Fitting a minibinder to a TadE-like protein

The chemical problem at this site was how to cover a mostly nonpolar surface that has a polar rim. The target, a TadE-like protein from Actinopolymorpha pittospori, presented a helix rich in valine and methionine, flanked by a strand and ending in polar and charged residues. Nonpolar surfaces generally call for a close fit, while buried polar groups need partners to make up for the water they lose.

Target sequence: MVTLGMVWVVTAMTLQARCADAARDTARALARGESVLDSEADGRRSAPPGAHIAVGRGGGVATVEVRVDARPAWPVLAHLPPVTVSGRAVVALEPGTP

The starting design was a helical minibinder of 78 residues: SSLVELALKFVQNVDADDQPPGRKILAAFSKLRGSGLSAEGIKEVIRVLKEEAKNTKNREILEEMIKEFEKLLAEAES

The predicted pose of the binder on its target:
């Protein structure tokens, strides 16, 4: 039980780390002046399958959040709550960027 | 088990400010898993958790995990 649970924990933490990487990659592209669409494509390369990428703009900054929901594949772990893991990045936008 | 539930609660509360601590903890958990939950692996996880608890807003969750890993270590060494 603990051994399989640790496999799940490591999996969940790995997914979170990928979300954080994807958020950072998307934010860097936005800071370079890339479109939202192209910036999301850059971040998608790091993101887990099925992750959602959200970009918000305001006050001269952009906030990127990458989120994925996951459940353990093993029935013995079905009592565990599903997890939502996410990563966030914030970047300053260049003056004049739409 | 309460250990797994605590670890999952921690991972859901990790954010940008906790990324360096979170990655060190991930590395320690990965090594522990690869070691088959050895006493040496458990000791290393406890060391890492104690160190990273000082640098995170998730200190209480990590301290609870430390207690659970200490119980696991005692079982492994008995």
């Amino acid at each position: 039980m603990v051994t399989l649970g640790m496999v799940w924990v490591v999996t969940a933490m790995t997914l979170q780390a990928r979300c954080a990487d994807a958020a950072r990659d998307t934010a860097r592209a936005l800071a370079r002046g890339e479109s939202v669409l192209d910036s999301e494509a850059d971040g998608r390369r790091s993101a887990p399958p099925g992750a959602h990428i959200a970009v918000g703009r305001g006050g001269g900054v952009a906030t990127v959040e990458v989120r994925v929901d996951a459940r353990p594949a093993w029935p013995v772990l079905a009592h565990l709550p599903p997890v939502t893991v996410s990563g966030r990045a914030v970047v300053a936008l260049e003056p004049g960027t739409p | 088990s309460s250990l797994v539930e605590l670890a999952l609660k921690f991972v859901q509360n990790v954010d940008a400010d906790d990324q360096p601590p979170g990655r060190k903890i991930l590395a320690a958990f990965s090594k522990l898993r690869g070691s088959g939950l050895s006493a040496e692996g458990i000791k290393e996880v406890i060391r890492v958790l104690k160190e990273e608890a000082k640098n995170t807003k998730n200190r209480e969750i990590l301290e609870e995990m430390i207690k659970e890993f200490e119980k696991l270590l005692a079982e492994a060494e008995s």

All structures and binding effects here came from computation, and none was measured. Each step made one or more replacements in the incumbent, the best binder up to that point.

The first step was G41A, and predicted binding deteriorated. Position 41 lay in the binder's third helix and had no lasting contact with the target as either glycine or alanine. Alanine usually suits a helix, and the contacts did not explain the loss. The starting design remained the incumbent.

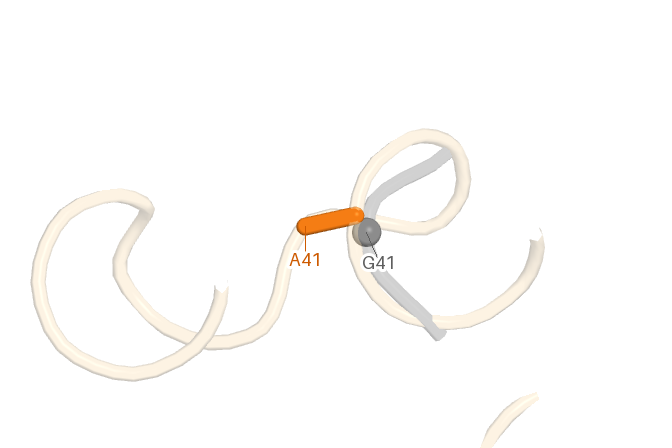
G41A, with no target residue near enough to draw; close-ups show the old side chain in gray, the new one in orange and target residues in blue. These views use one predicted model apiece and draw its polar contacts as dashes; some don't hold up in repeat predictions, and the text doesn't count them.

V14Y on the binder sent predicted binding far below the incumbent's. V14, in the loop after the first helix, had rested against target Q16. The tyrosine variant could not be placed on the target with confidence, perhaps because the ring was too large for a spot that valine fitted. Valine was retained.

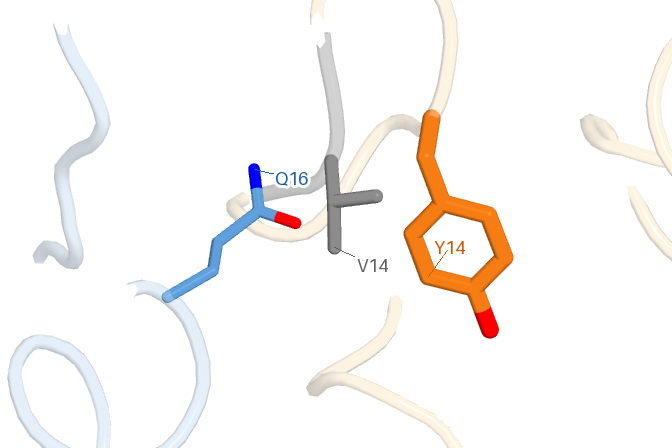
V14Y beside target Q16.

The F29N variant, set against the incumbent, was predicted to bind much more weakly. From the binder's second helix, F29 had reached target M6, V9 and M13, which run along one face of the target helix. With asparagine, no reliable arrangement of the complex emerged. A small polar amide probably could not replace a broad ring on this greasy surface, and F29 stayed.

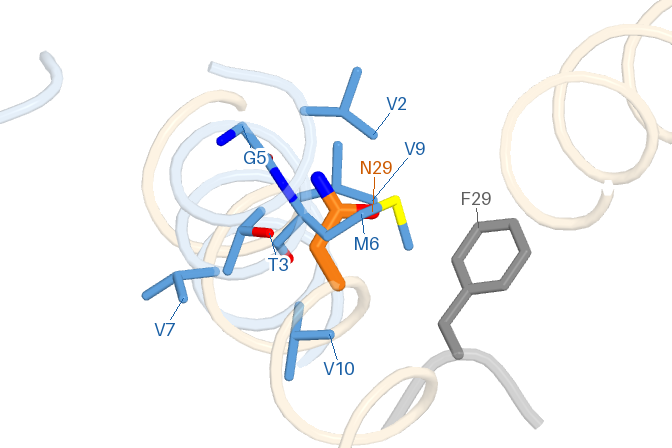
F29N laid onto the earlier design's pose, with nearby target residues including M6, V9 and V10.

Modelled engagement of the target by the L32W, R33W variant waned sharply. In the second helix, L32 had only grazed target M6, while R33 lay against target V7. The variant had no dependable binding geometry. Two adjacent tryptophans may have been too bulky, though neither could be blamed individually, and both were discarded.

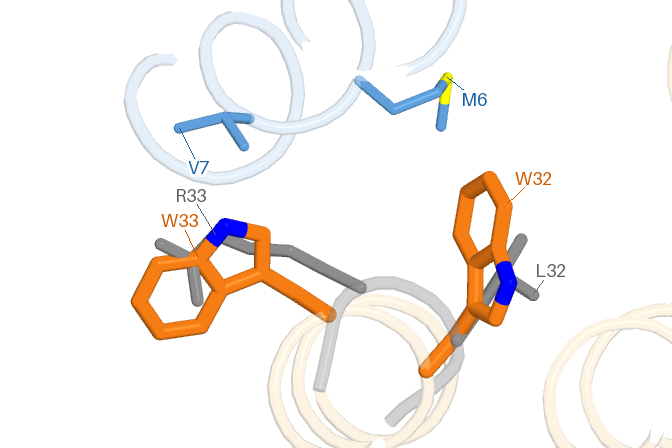
L32W and R33W near target M6 and V7.

For S30E with R33V, computed engagement was greatly improved relative to the incumbent. Binder S30 had brushed target V10, and glutamate made similarly faint contact with V10 and T14. At binder position 33, valine settled against target M6, whereas arginine had lain on V7. Binder L8 also picked up target P81. Trading a long, charged side chain for a compact nonpolar one plausibly suited this hydrophobic stretch, but the two contributions could not be separated. This variant became the incumbent.

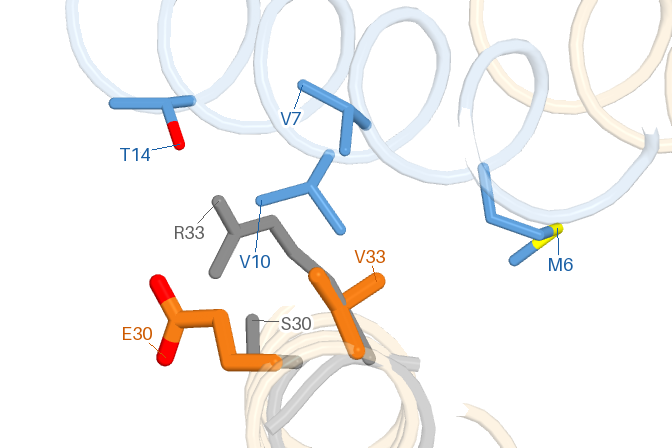
S30E and R33V with target M6, V7, V10 and T14.

With L8F and L32F, the predicted affinity of the binder fell steeply. L8, in the first helix, had touched target W8, V9 and P81; phenylalanine kept W8 and V9 and exchanged P81 for V83. F32 pressed on target M6 more fully than leucine had. Elsewhere, binder F10 gained target M13 and binder E30 gained V10, but binder V11, Q12 and F69 lost target V85, V83 and M6, respectively. The larger rings seemed to gain local contact by disturbing their neighbors' fit. Neither was kept.

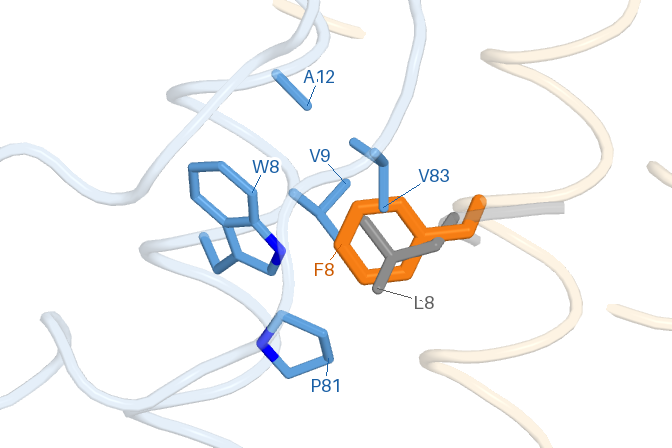
L8F among target W8, V9, A12, P81 and V83.

The next step was L8M, and its takeaway was poorer predicted binding. Methionine held target W8 and V9 and reached A12 and V83 in place of P81, while binder E30 gained target V10. However, binder V11 again lost target V85, and binder Q12 lost its hydrogen bond to the backbone of target T84. Both alternatives at position 8 thus came with weakened contacts to the target strand, suggesting that leucine's shape let the first helix sit properly there. L8 stayed.

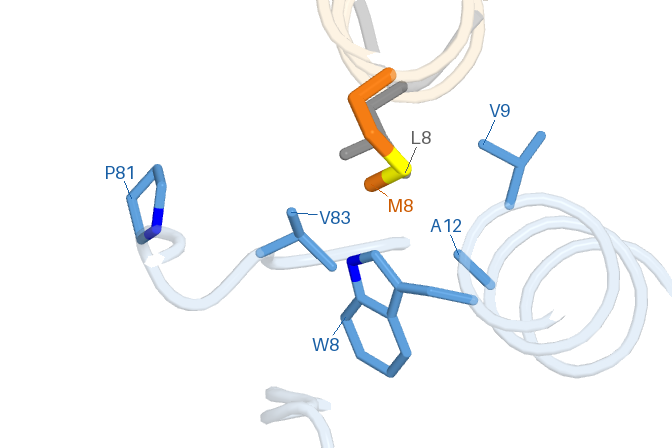
L8M with target W8, V9, A12, P81 and V83.

G22L on the binder moved predicted binding up from the incumbent's. Glycine, early in the second helix, had scarcely met target M13. Leucine touched M13 and Q16, still only lightly, and binder V4 gained target V9. Leucine may have steadied the helix, since it favors that conformation far more than glycine does, while adding a little nonpolar cover. G22L was carried forward.

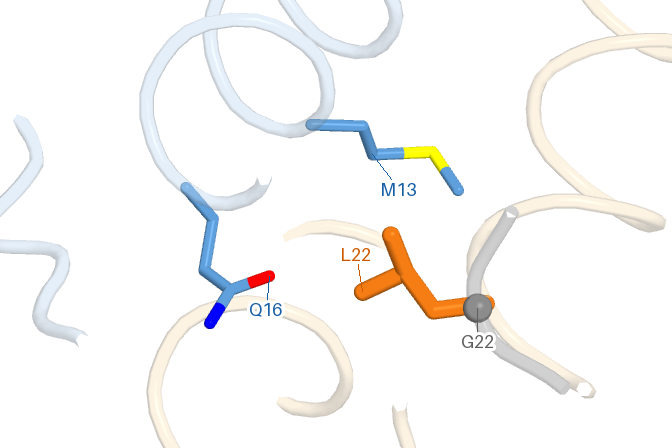
G22L next to target M13 and Q16.

Against the new incumbent, the Q12R, R23V variant was expected to bind far less tightly. At binder position 12, arginine preserved the contact with target V83 but not glutamine's hydrogen bond to the T84 backbone. Binder R23 had lain against target A17, hydrogen bonded to its backbone and formed a salt bridge with target D21; valine did none of this. Binder L8 also lost target V83. Removing polar anchors from both the strand and the helix was a likely cause, with each one's share unknown. The pair was dropped.

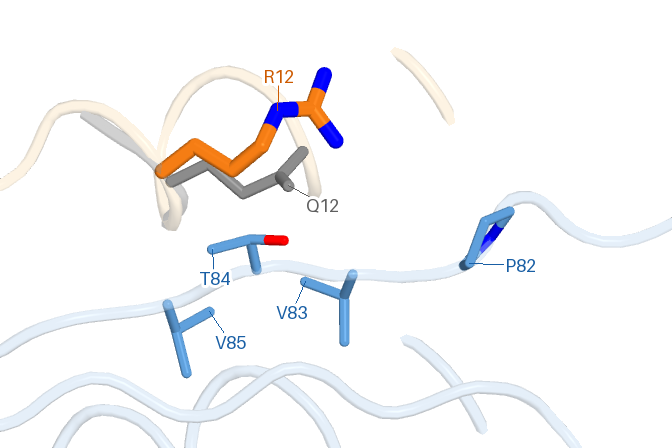
Q12R beside target P82, V83, T84 and V85.

Predicted engagement by the L22Q, L26I variant weakened greatly. Binder Q22 looked well connected, lying against target M13 and hydrogen bonding to both its backbone and target Q16. Binder I26, however, kept only M13 of leucine's partners, V10 and M13. Although binder E30 gained target V10, binder L8 lost P81, and R23 lost its packing and hydrogen bond with A17. The new hydrogen bonds apparently did not repay these losses, and both leucines were retained.

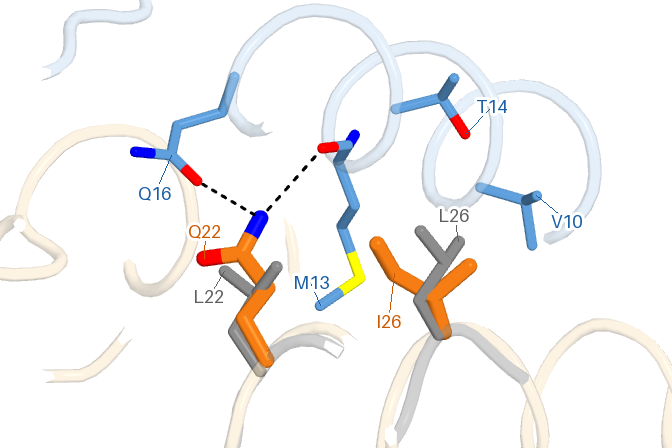
L22Q and L26I with target V10, M13, T14 and Q16.

Under V4T, V11A and R23N together, modelled engagement was heavily reduced relative to the incumbent. Binder V4 had covered target G5 and V9, and binder V11 had spanned target A12, M13, Q16 and V85, linking helix to strand. The variant's placement was too uncertain to assign contacts. It put a hydroxyl on a nonpolar patch, shortened a central side chain and removed the charge that paired with target D21, any of which could have mattered. None was adopted.

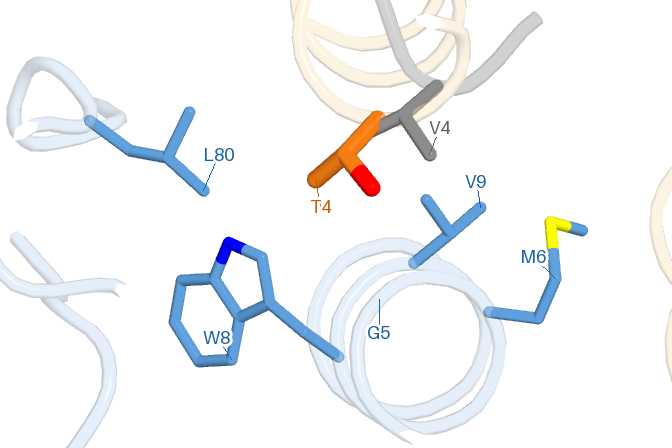
V4T with target G5, M6, W8, V9 and L80.

With L37G and L72A, predicted affinity stayed about where it was. L37, in the loop after the binder's second helix, had rested on target V2 and T3, whereas glycine only skimmed M1 and V2. In the fourth helix, a faint contact from L72 to target V2 became a faint one from alanine to M1. Binder Q12 added packing against target T84. These peripheral leucines seemed to contribute little, unless that gain offset their loss. The incumbent stood.

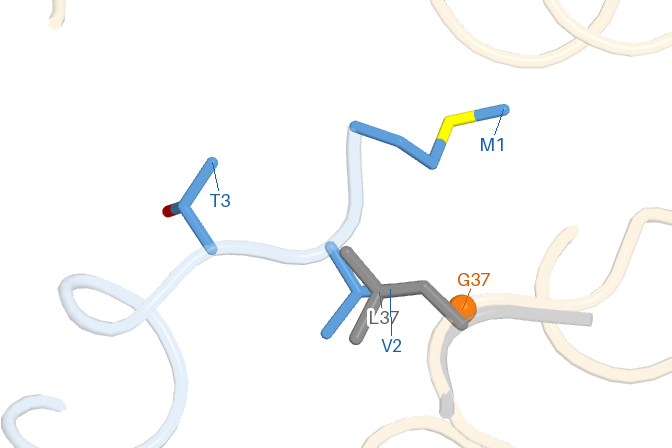
L37G near target M1, V2 and T3.

The following step combined P21M, L37F and G41A, and predicted binding improved. Binder F37 kept target V2 and T3 and extended to M6. Binder positions 21, in the second helix, and 41 had no sustained target contact before or after. Binder V33 gained target V7, while V4 lost V9 and L8 lost P81. The ring's longer reach offered a plausible explanation, though replacing proline could also have affected the helix. G41A had been unfavorable alone, so its presence here was no evidence that it helped. All three entered the incumbent.

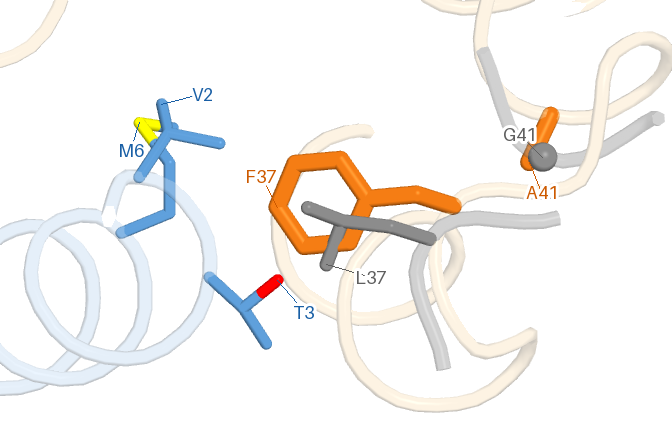
L37F and G41A, with target V2, T3 and M6.

E30R and F37R on the binder brought predicted binding far down from the incumbent's. E30 had been at the fringe of target V10 and T14, and F37 had covered target V2, T3 and M6. The variant found no convincing position on the target. Placing a charge on that largely nonpolar patch may have been costly, but the charge reversal at position 30 could also have contributed. Both were rejected.

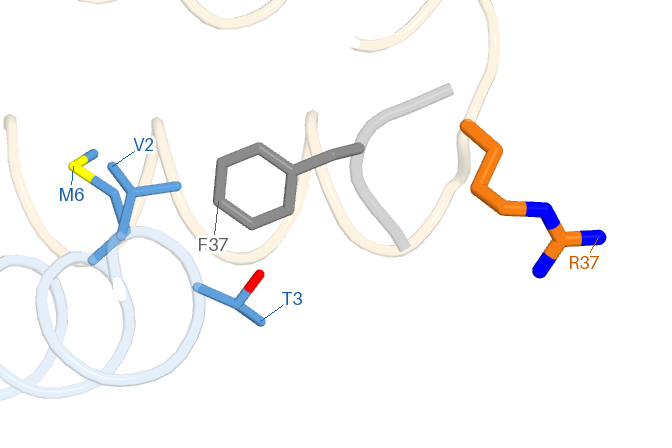
F37R laid onto the earlier design's pose, near target V2, T3 and M6.

The Q19E, L22N, R23K variant was computed to bind much more weakly than the incumbent. By then, binder Q19 hydrogen bonded to target Q16 and touched A20, and binder L22 sat against target M13. Binder R23 still engaged the target's A17 backbone and D21, despite the like charge of target R24 nearby. No trustworthy complex was obtained for the variant. Glutamate may have been repelled by D21, asparagine offered less nonpolar surface, and lysine lacked arginine's spread of hydrogen bond donors. Preserving the positive charge was not enough in this combination, which was set aside.

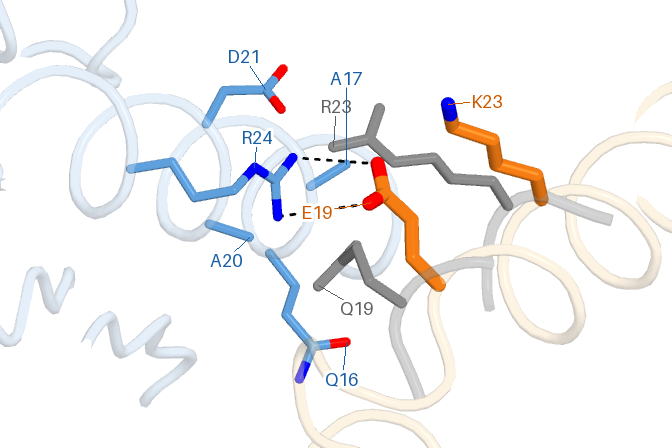
Q19E and R23K with target Q16, A17, A20, D21 and R24.

Computed engagement by the L22I, E30M variant waned. Binder I22 only brushed target M13 and Q16, where leucine had made firm contact with M13. Binder M30 met target V10 more fully than glutamate had, and binder V4 and L8 gained target M6 and L80, respectively. But binder L3 lost target M6, and V11 lost Q16 and V85. The interface appeared to shift, possibly because isoleucine branches close to the backbone, although E30M could equally have been involved. The incumbent was unchanged.

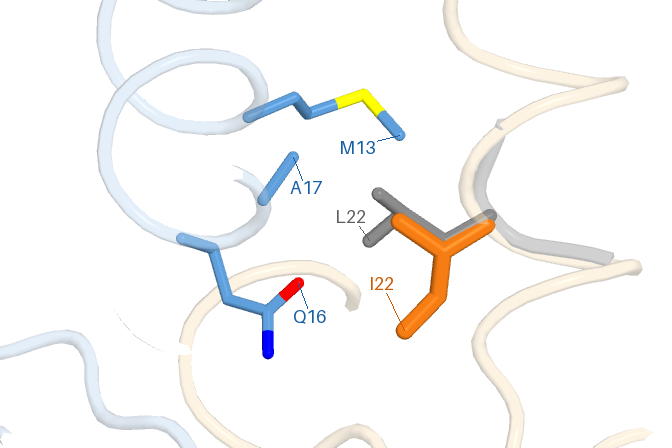
L22I with target M13, Q16 and A17.

The best design overall carried P21M, G22L, S30E, R33V, L37F and G41A. It was predicted to bind far better than the start, with a confidently modelled interface.

Final sequence: SSLVELALKFVQNVDADDQPMLRKILAAFEKLVGSGFSAEAIKEVIRVLKEEAKNTKNREILEEMIKEFEKLLAEAES

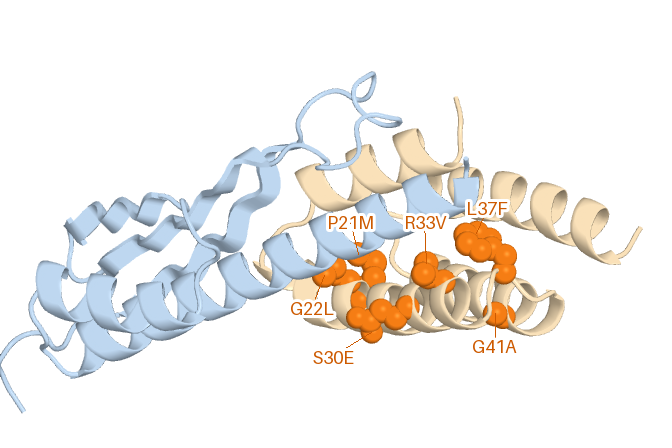
The whole final complex, with the target in pale blue, the binder in pale orange and side chains that differ from the start as orange spheres.

The predictions favored closely fitted nonpolar cover along the target helix. Binder F29 supplied a ring across target M6, V9 and M13, supported by L22, I25 and L26 around M13, and by compact V33 and aromatic F37 near M6. On the first helix, L3, V4 and A7 continued that cover, while leucine at 8 and valine at 11 bridged the target's helix and strand. At the rim, the favored design kept a small valine at 14 and specific polar partners: binder Q12 for the target T84 backbone, Q19 for Q16, and R23 for the A17 backbone and D21.

Single replacements argued against a small polar residue at binder position 29, a large ring at 14, methionine at 8 and, on its own, alanine at 41. Combined replacements argued less decisively against bulky aromatics at 8, 32 and 33, polar residues at 22, a charge at 37, and giving up Q12 or R23. Above all, the predictions favored adding contact while preserving the hold on both the target helix and its neighboring strand.